Substitutions in a nanobody designed against a DUF3828 domain-containing protein

The starting design was a 119-residue nanobody set against a helical stretch and adjoining loop of a DUF3828 domain-containing protein from Bacteroidota. All structures and outcomes described here were computed, and none was measured in an experiment. Residues are numbered sequentially along each chain, not by an antibody scheme.

Target sequence: MKNLYLITLILIAFSCNDKKEEKDFNENDKLIIENKKEPKTENVLSEEKTKIQLEDTTSKTYVALKFINDYVANSNKMKEQIGIIEWVNSNQDVSQEFKGELTKMIGDAYESEPEYGLGFDPIFDAQDYPDDGFKLAEFDSISNYLTVEAKTWKGFVIKMKIKEVNNKWLVDGCGVINIPKNKQAQR

Starting nanobody: QVQLVESGGGLVQPGGSLRLSCAASGSILSIFGVGWYRQAPGEQRESVASMYSEGYTKYADSVKGRFTISRDNAKNTVALQMNSLKPEDTAVYYCHAFDVDSRSAERYWGQGTQVTVSS

In CDR1, F32 lay against target I85, T103, I106 and G107. CDR2 was more polar: S50 and Y52 hydrogen-bonded to target E111, S53 to T103, E54 to N89 and Y56 to D108, while K58 formed salt bridges with D108 and E111. In CDR3, F98, V100 and A105 gathered around target Y110, and R107 bonded to the backbone of Y110 and P114. Each mutant was made from, and compared with, the best design to that point, called the template.

1. Y56F removed the hydroxyl from a CDR2 tyrosine that rested on target K104 and D108 and hydrogen-bonded to D108. Predicted binding was reduced. The mutant could not be placed reliably on the target. Since phenylalanine keeps the ring, the missing bond to the carboxylate was the likely cause.

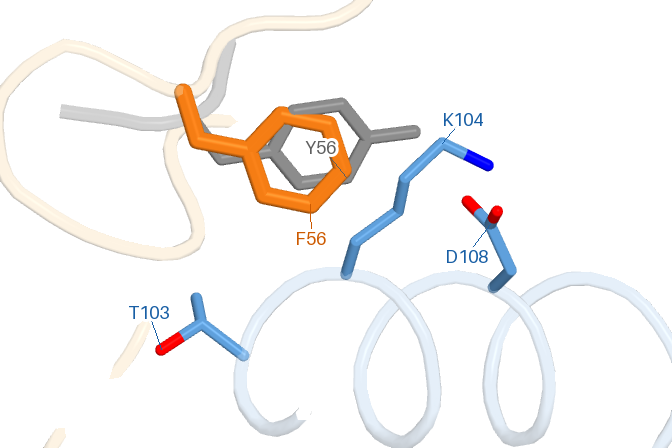
Y56F laid onto the template's pose near target T103, K104 and D108, with the old side chain gray, the new one orange and target residues blue. Throughout, dashed lines are the polar contacts of just the one model drawn; only those that persist from model to model count as bonds in the text.

2. Y52L replaced another CDR2 tyrosine, which covered target T103 and G107 and hydrogen-bonded to E111. The mutant was a poorer predicted binder, with no dependable binding geometry. Glycine leaves a flat patch on a helix, which branched leucine may cover less well than a ring.

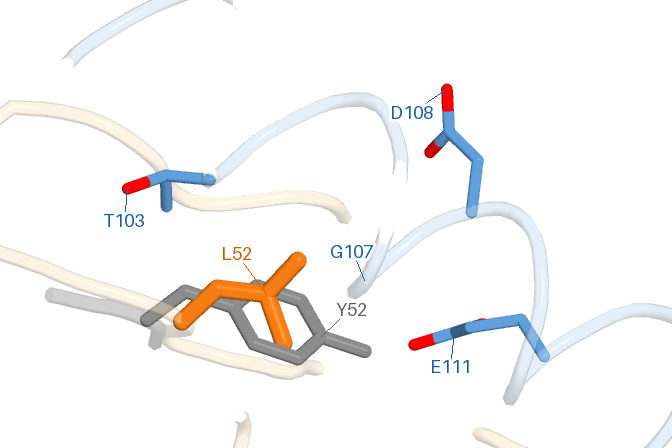
Y52L laid onto the template's pose beside target T103, G107, D108 and E111.

3. S53G and R103W were introduced together. In CDR2, S53 had hydrogen-bonded to target T103, whereas R103 in the nanobody's CDR3 had no persistent contact. Predicted affinity increased, and this mutant became the template. G53 only grazed T103, W103 found no stable partner, and nanobody K58 lost its salt bridge to target E111. These contacts did not explain the gain, and neither substitution could be credited alone.

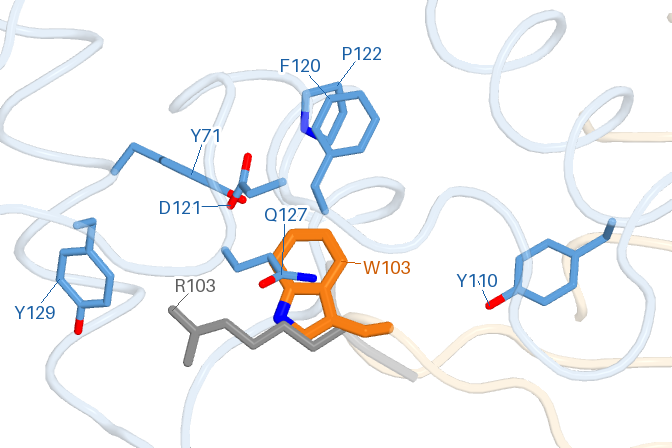
R103W with target Y71, Y110, F120, D121, P122, Q127 and Y129.

4. Y56Q exchanged the tyrosine on target K104 and D108 for glutamine, while W103R restored arginine at a CDR3 position without lasting contacts. Predicted affinity decreased sharply, and the arrangement of the complex became uncertain. Glutamine can donate a hydrogen bond but lacks the ring and reach of tyrosine. That may have mattered, although its effect could not be separated from that of the reversion.

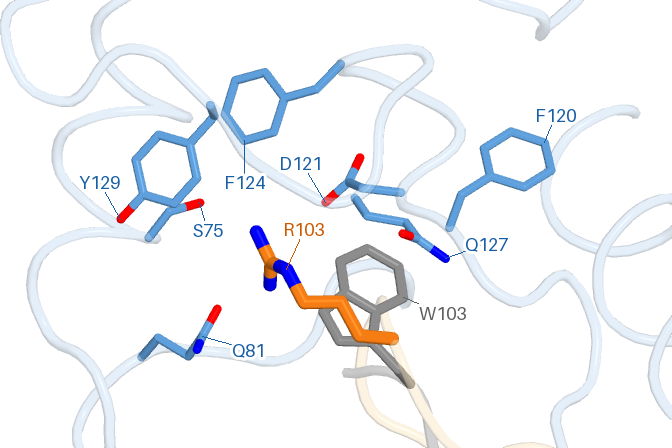
W103R with target S75, Q81, F120, D121, F124, Q127 and Y129.

5. Y52F removed the hydroxyl from nanobody Y52, which in this template lay on target G107 and E111 and hydrogen-bonded to E111. Predicted binding was improved, and the substitution was kept. F52 lay on the same residues without the bond. Together with Y52L, this suggested that the ring was the useful part. The hydroxyl may not have repaid the cost of shedding its water, particularly as nanobody S50 already bonded to E111.

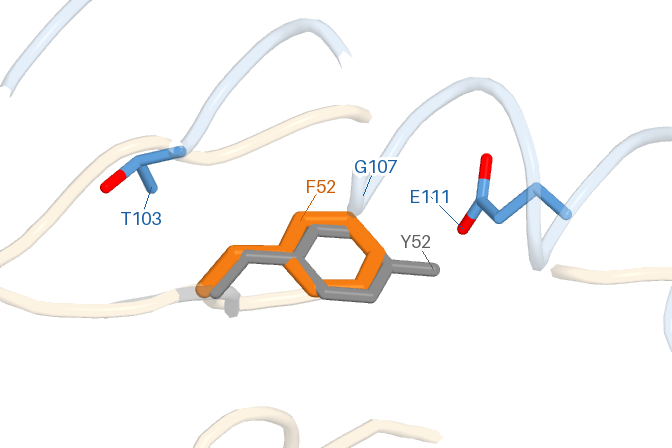
Y52F beside target T103, G107 and E111.

6. S50R put a long, positive side chain in place of the CDR2 serine that hydrogen-bonded to target E111. The mutant was a much poorer predicted binder. No well-defined complex emerged, despite the complementary charges. Arginine was probably too large for a site where serine already reached the carboxylate.

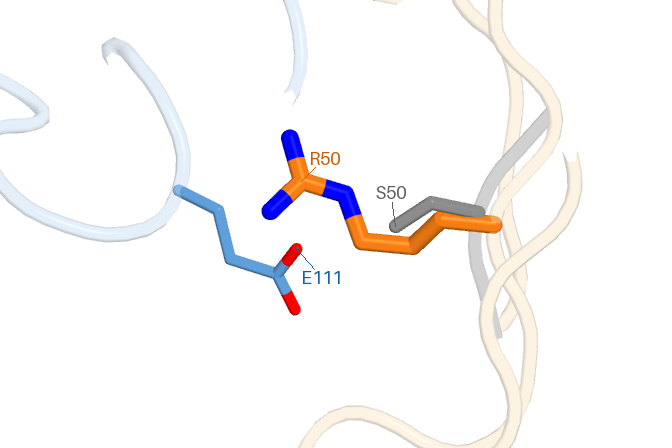
S50R next to target E111.

7. F32L shortened the CDR1 residue that sat among target I85, T103, I106 and G107. Predicted binding was greatly reduced, and the nanobody's position was left unresolved. Leucine is also hydrophobic, so the loss pointed to a need for the size and flat shape of phenylalanine.

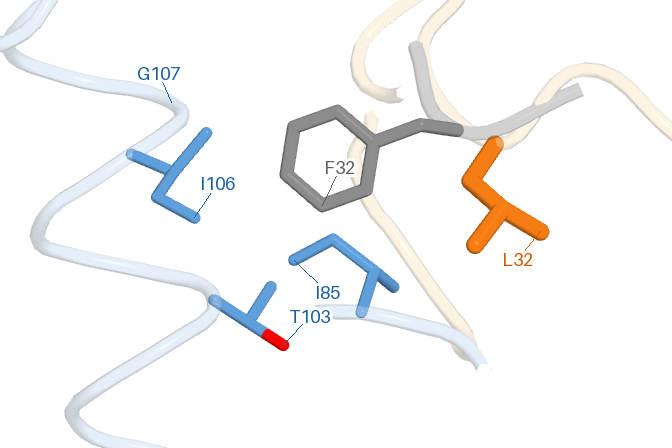
F32L laid onto the template's pose among target I85, T103, I106 and G107.

8. Y56W enlarged the nanobody ring that lay along target K104 and bonded through its hydroxyl to D108. Predicted affinity decreased steeply. No trustworthy placement was obtained. Tryptophan is aromatic and carries a donor, but its bulk and differently placed NH presumably could not reproduce the fit of tyrosine.

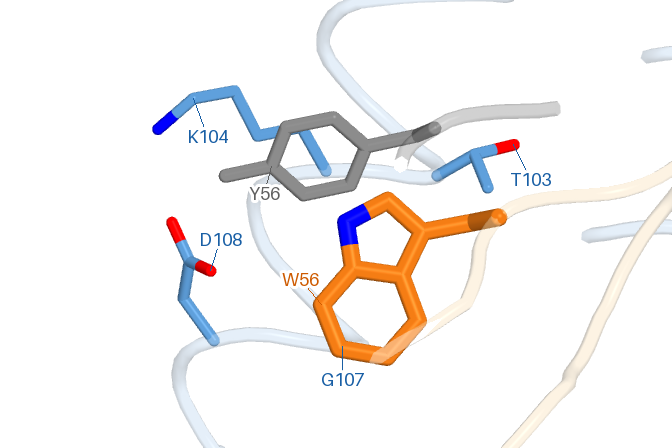
Y56W near target T103, K104, G107 and D108.

9. Y56F was tried again, now alongside G53, W103 and F52, with the tyrosine still touching target K104 and bonding to D108. This time the mutant was a far poorer predicted binder than its template, again without a settled orientation. The contrast with Y52F was instructive: the same chemical change had opposite effects at two nearby tyrosines, suggesting that a hydroxyl's value depends on its surroundings.

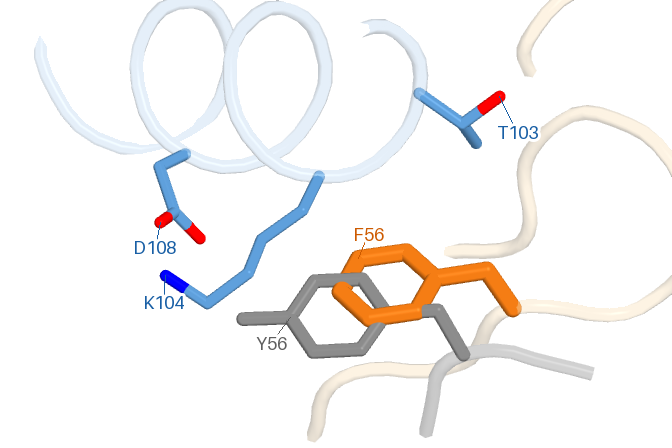
Y56F near target T103, K104 and D108.

10. F32W placed a larger aromatic group at the CDR1 position contacting target I85, T103, I106 and G107. Predicted binding was strongly reduced, and the complex could not be modelled with confidence. With both leucine and tryptophan disfavored, this hydrophobic site appeared closely matched to phenylalanine.

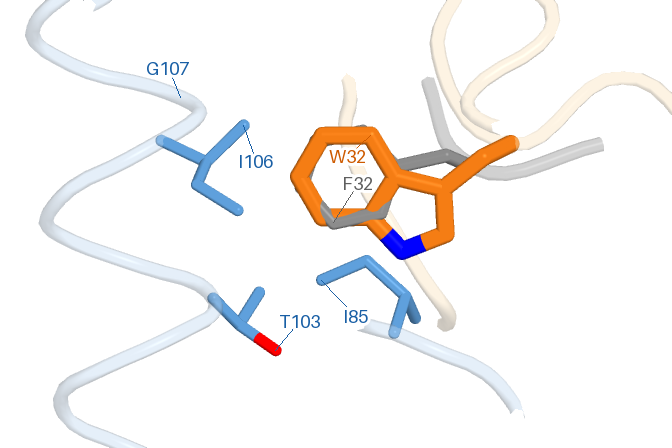
F32W among target I85, T103, I106 and G107.

11. S104Y added a ring at a CDR3 serine that only brushed target Y110. Predicted affinity decreased by a wide margin. The mutant had no reliable binding mode, so the cause was unclear. Tyrosine may have crowded the interface or altered the shape of the loop.

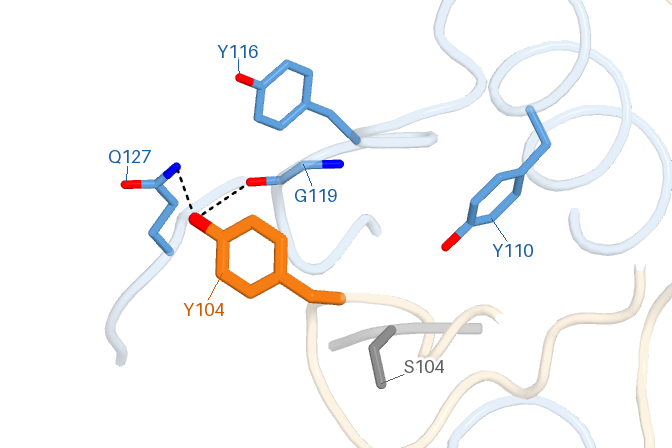
S104Y with target Y110, Y116, G119 and Q127.

12. S102L made a hydrophobic residue of another CDR3 serine, which had made glancing contact with target I84. The mutant was a better predicted binder and became the template. L102 nestled against target I84, L118, D121 and P122, and its backbone hydrogen-bonded to those of L118 and G119. Elsewhere, nanobody K58 gained packing against target E111, while nanobody S47 lost a hydrogen bond to it. Leucine probably filled a largely nonpolar recess that serine had left open.

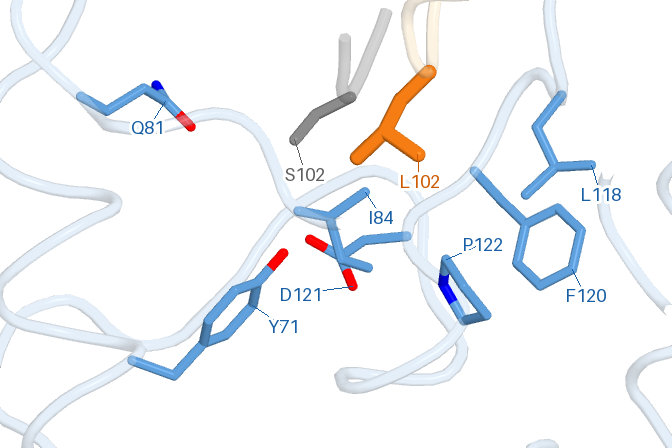
S102L with target Y71, Q81, I84, L118, F120, D121 and P122.

13. Y56T substituted a short hydroxyl-bearing residue for the CDR2 tyrosine that leaned on target K104 and bonded to D108. Predicted binding was severely reduced, and the docking was again uncertain. Taken with the other substitutions here, this implied that ring and hydroxyl were needed together, the ring holding the donor within reach of D108.

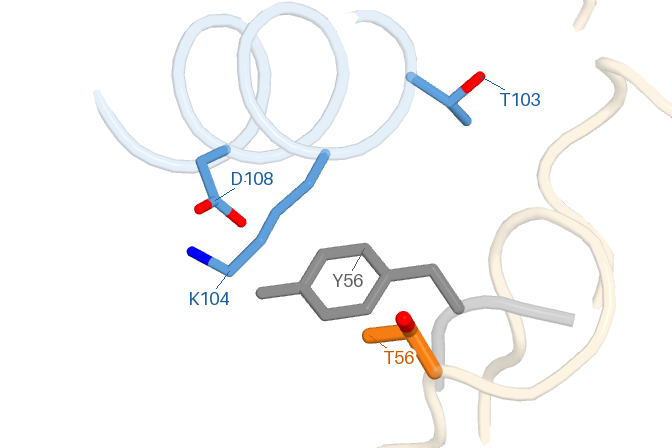
Y56T near target T103, K104 and D108.

14. E54N shortened and neutralized a CDR2 glutamate that no longer had a consistent contact in the template. Predicted affinity decreased substantially. N54 touched and hydrogen-bonded to target T103, but in CDR3, L102 lost its packing on target L118 and its backbone bonds to L118 and G119. The local gain may have come at the expense of the distant loop, although the contacts did not show how the two were linked.

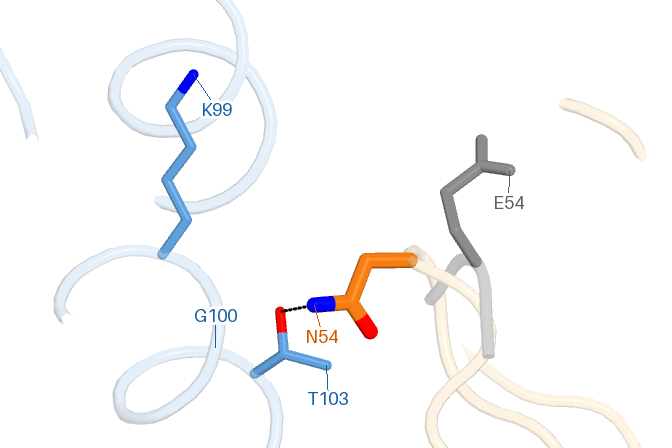
E54N beside target K99, G100 and T103.

15. F98L replaced a CDR3 ring that packed against target Y110. Predicted binding was improved, and the substitution was carried forward. L98 kept the Y110 contact, nanobody D101 gained a backbone hydrogen bond to Y110, and L102 reached target F120. In exchange, L102 gave up its backbone bonds to L118 and G119, and W103 lost a contact it had acquired with target Q127. The smaller side chain may have let CDR3 settle more favorably around Y110. Those backbone bonds had also vanished with E54N, so their loss alone seemed not to decide the outcome.

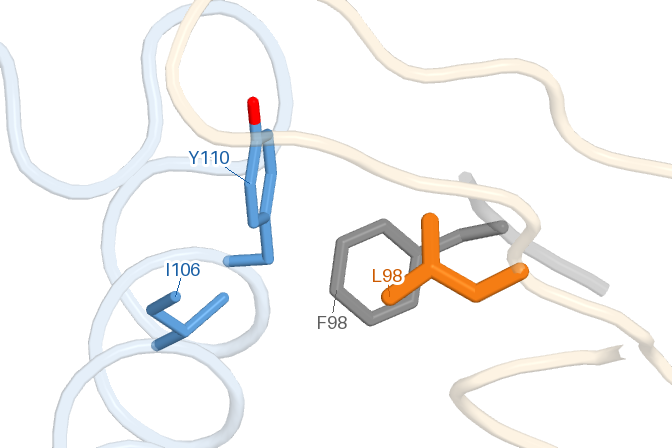
F98L beside target I106 and Y110.

16. F52K put lysine in place of the CDR2 ring lying on target G107 and E111. The mutant was a markedly poorer predicted binder, and the template was retained. K52 formed salt bridges with target D108 and E111, but the nanobody shifted. Its V100 gained contact with target I106 and L102 a backbone bond to Y110, while F32 left target I85 and I106 and S50 lost its bond to E111. The new charge pairs apparently could not compensate for the missing ring and the displaced F32.

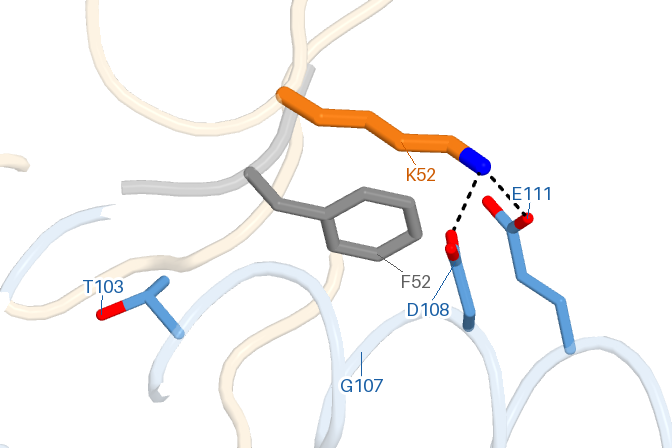
F52K beside target T103, G107, D108 and E111.

The best design overall was that of mutant 15, carrying Y52F, S53G, F98L, S102L and R103W. It was a far better predicted binder than the starting design, with a confidently modelled interface in which W103 now rested on target G119 and F120.

Final nanobody: QVQLVESGGGLVQPGGSLRLSCAASGSILSIFGVGWYRQAPGEQRESVASMFGEGYTKYADSVKGRFTISRDNAKNTVALQMNSLKPEDTAVYYCHALDVDLWSAERYWGQGTQVTVSS

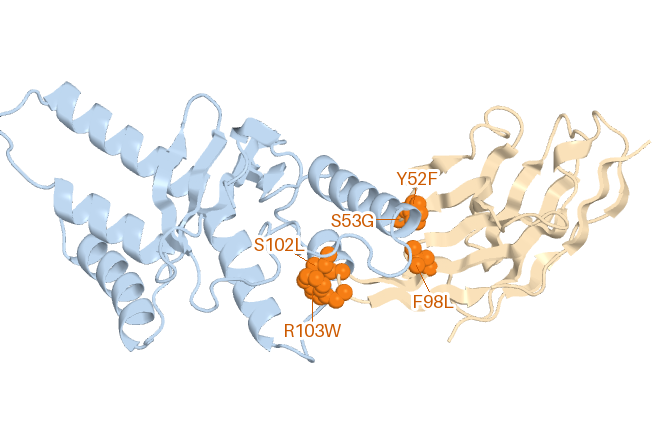
The final complex, with the target pale blue, the nanobody pale orange and side chains that differ from the start shown as orange spheres.

Along the target's helical face, the predictions favored phenylalanine at nanobody position 32, against target I85, T103, I106 and G107, and at position 52, over G107 and E111. The acidic pair D108 and E111 was best met by tyrosine at 56 and a small donor at 50, supported by K58, which was never varied. In CDR3, they favored leucine at 98 against target Y110 and at 102 against I84 and the F120 to P122 loop, with serine preferred to tyrosine at 104. G53 and W103 were favored as a pair. They argued against resizing F32, replacing Y56, exchanging E54 for asparagine, putting leucine at 52, or placing long positive side chains at 50 or 52. On this partly acidic surface, close fit appeared to count for more than added charge pairs.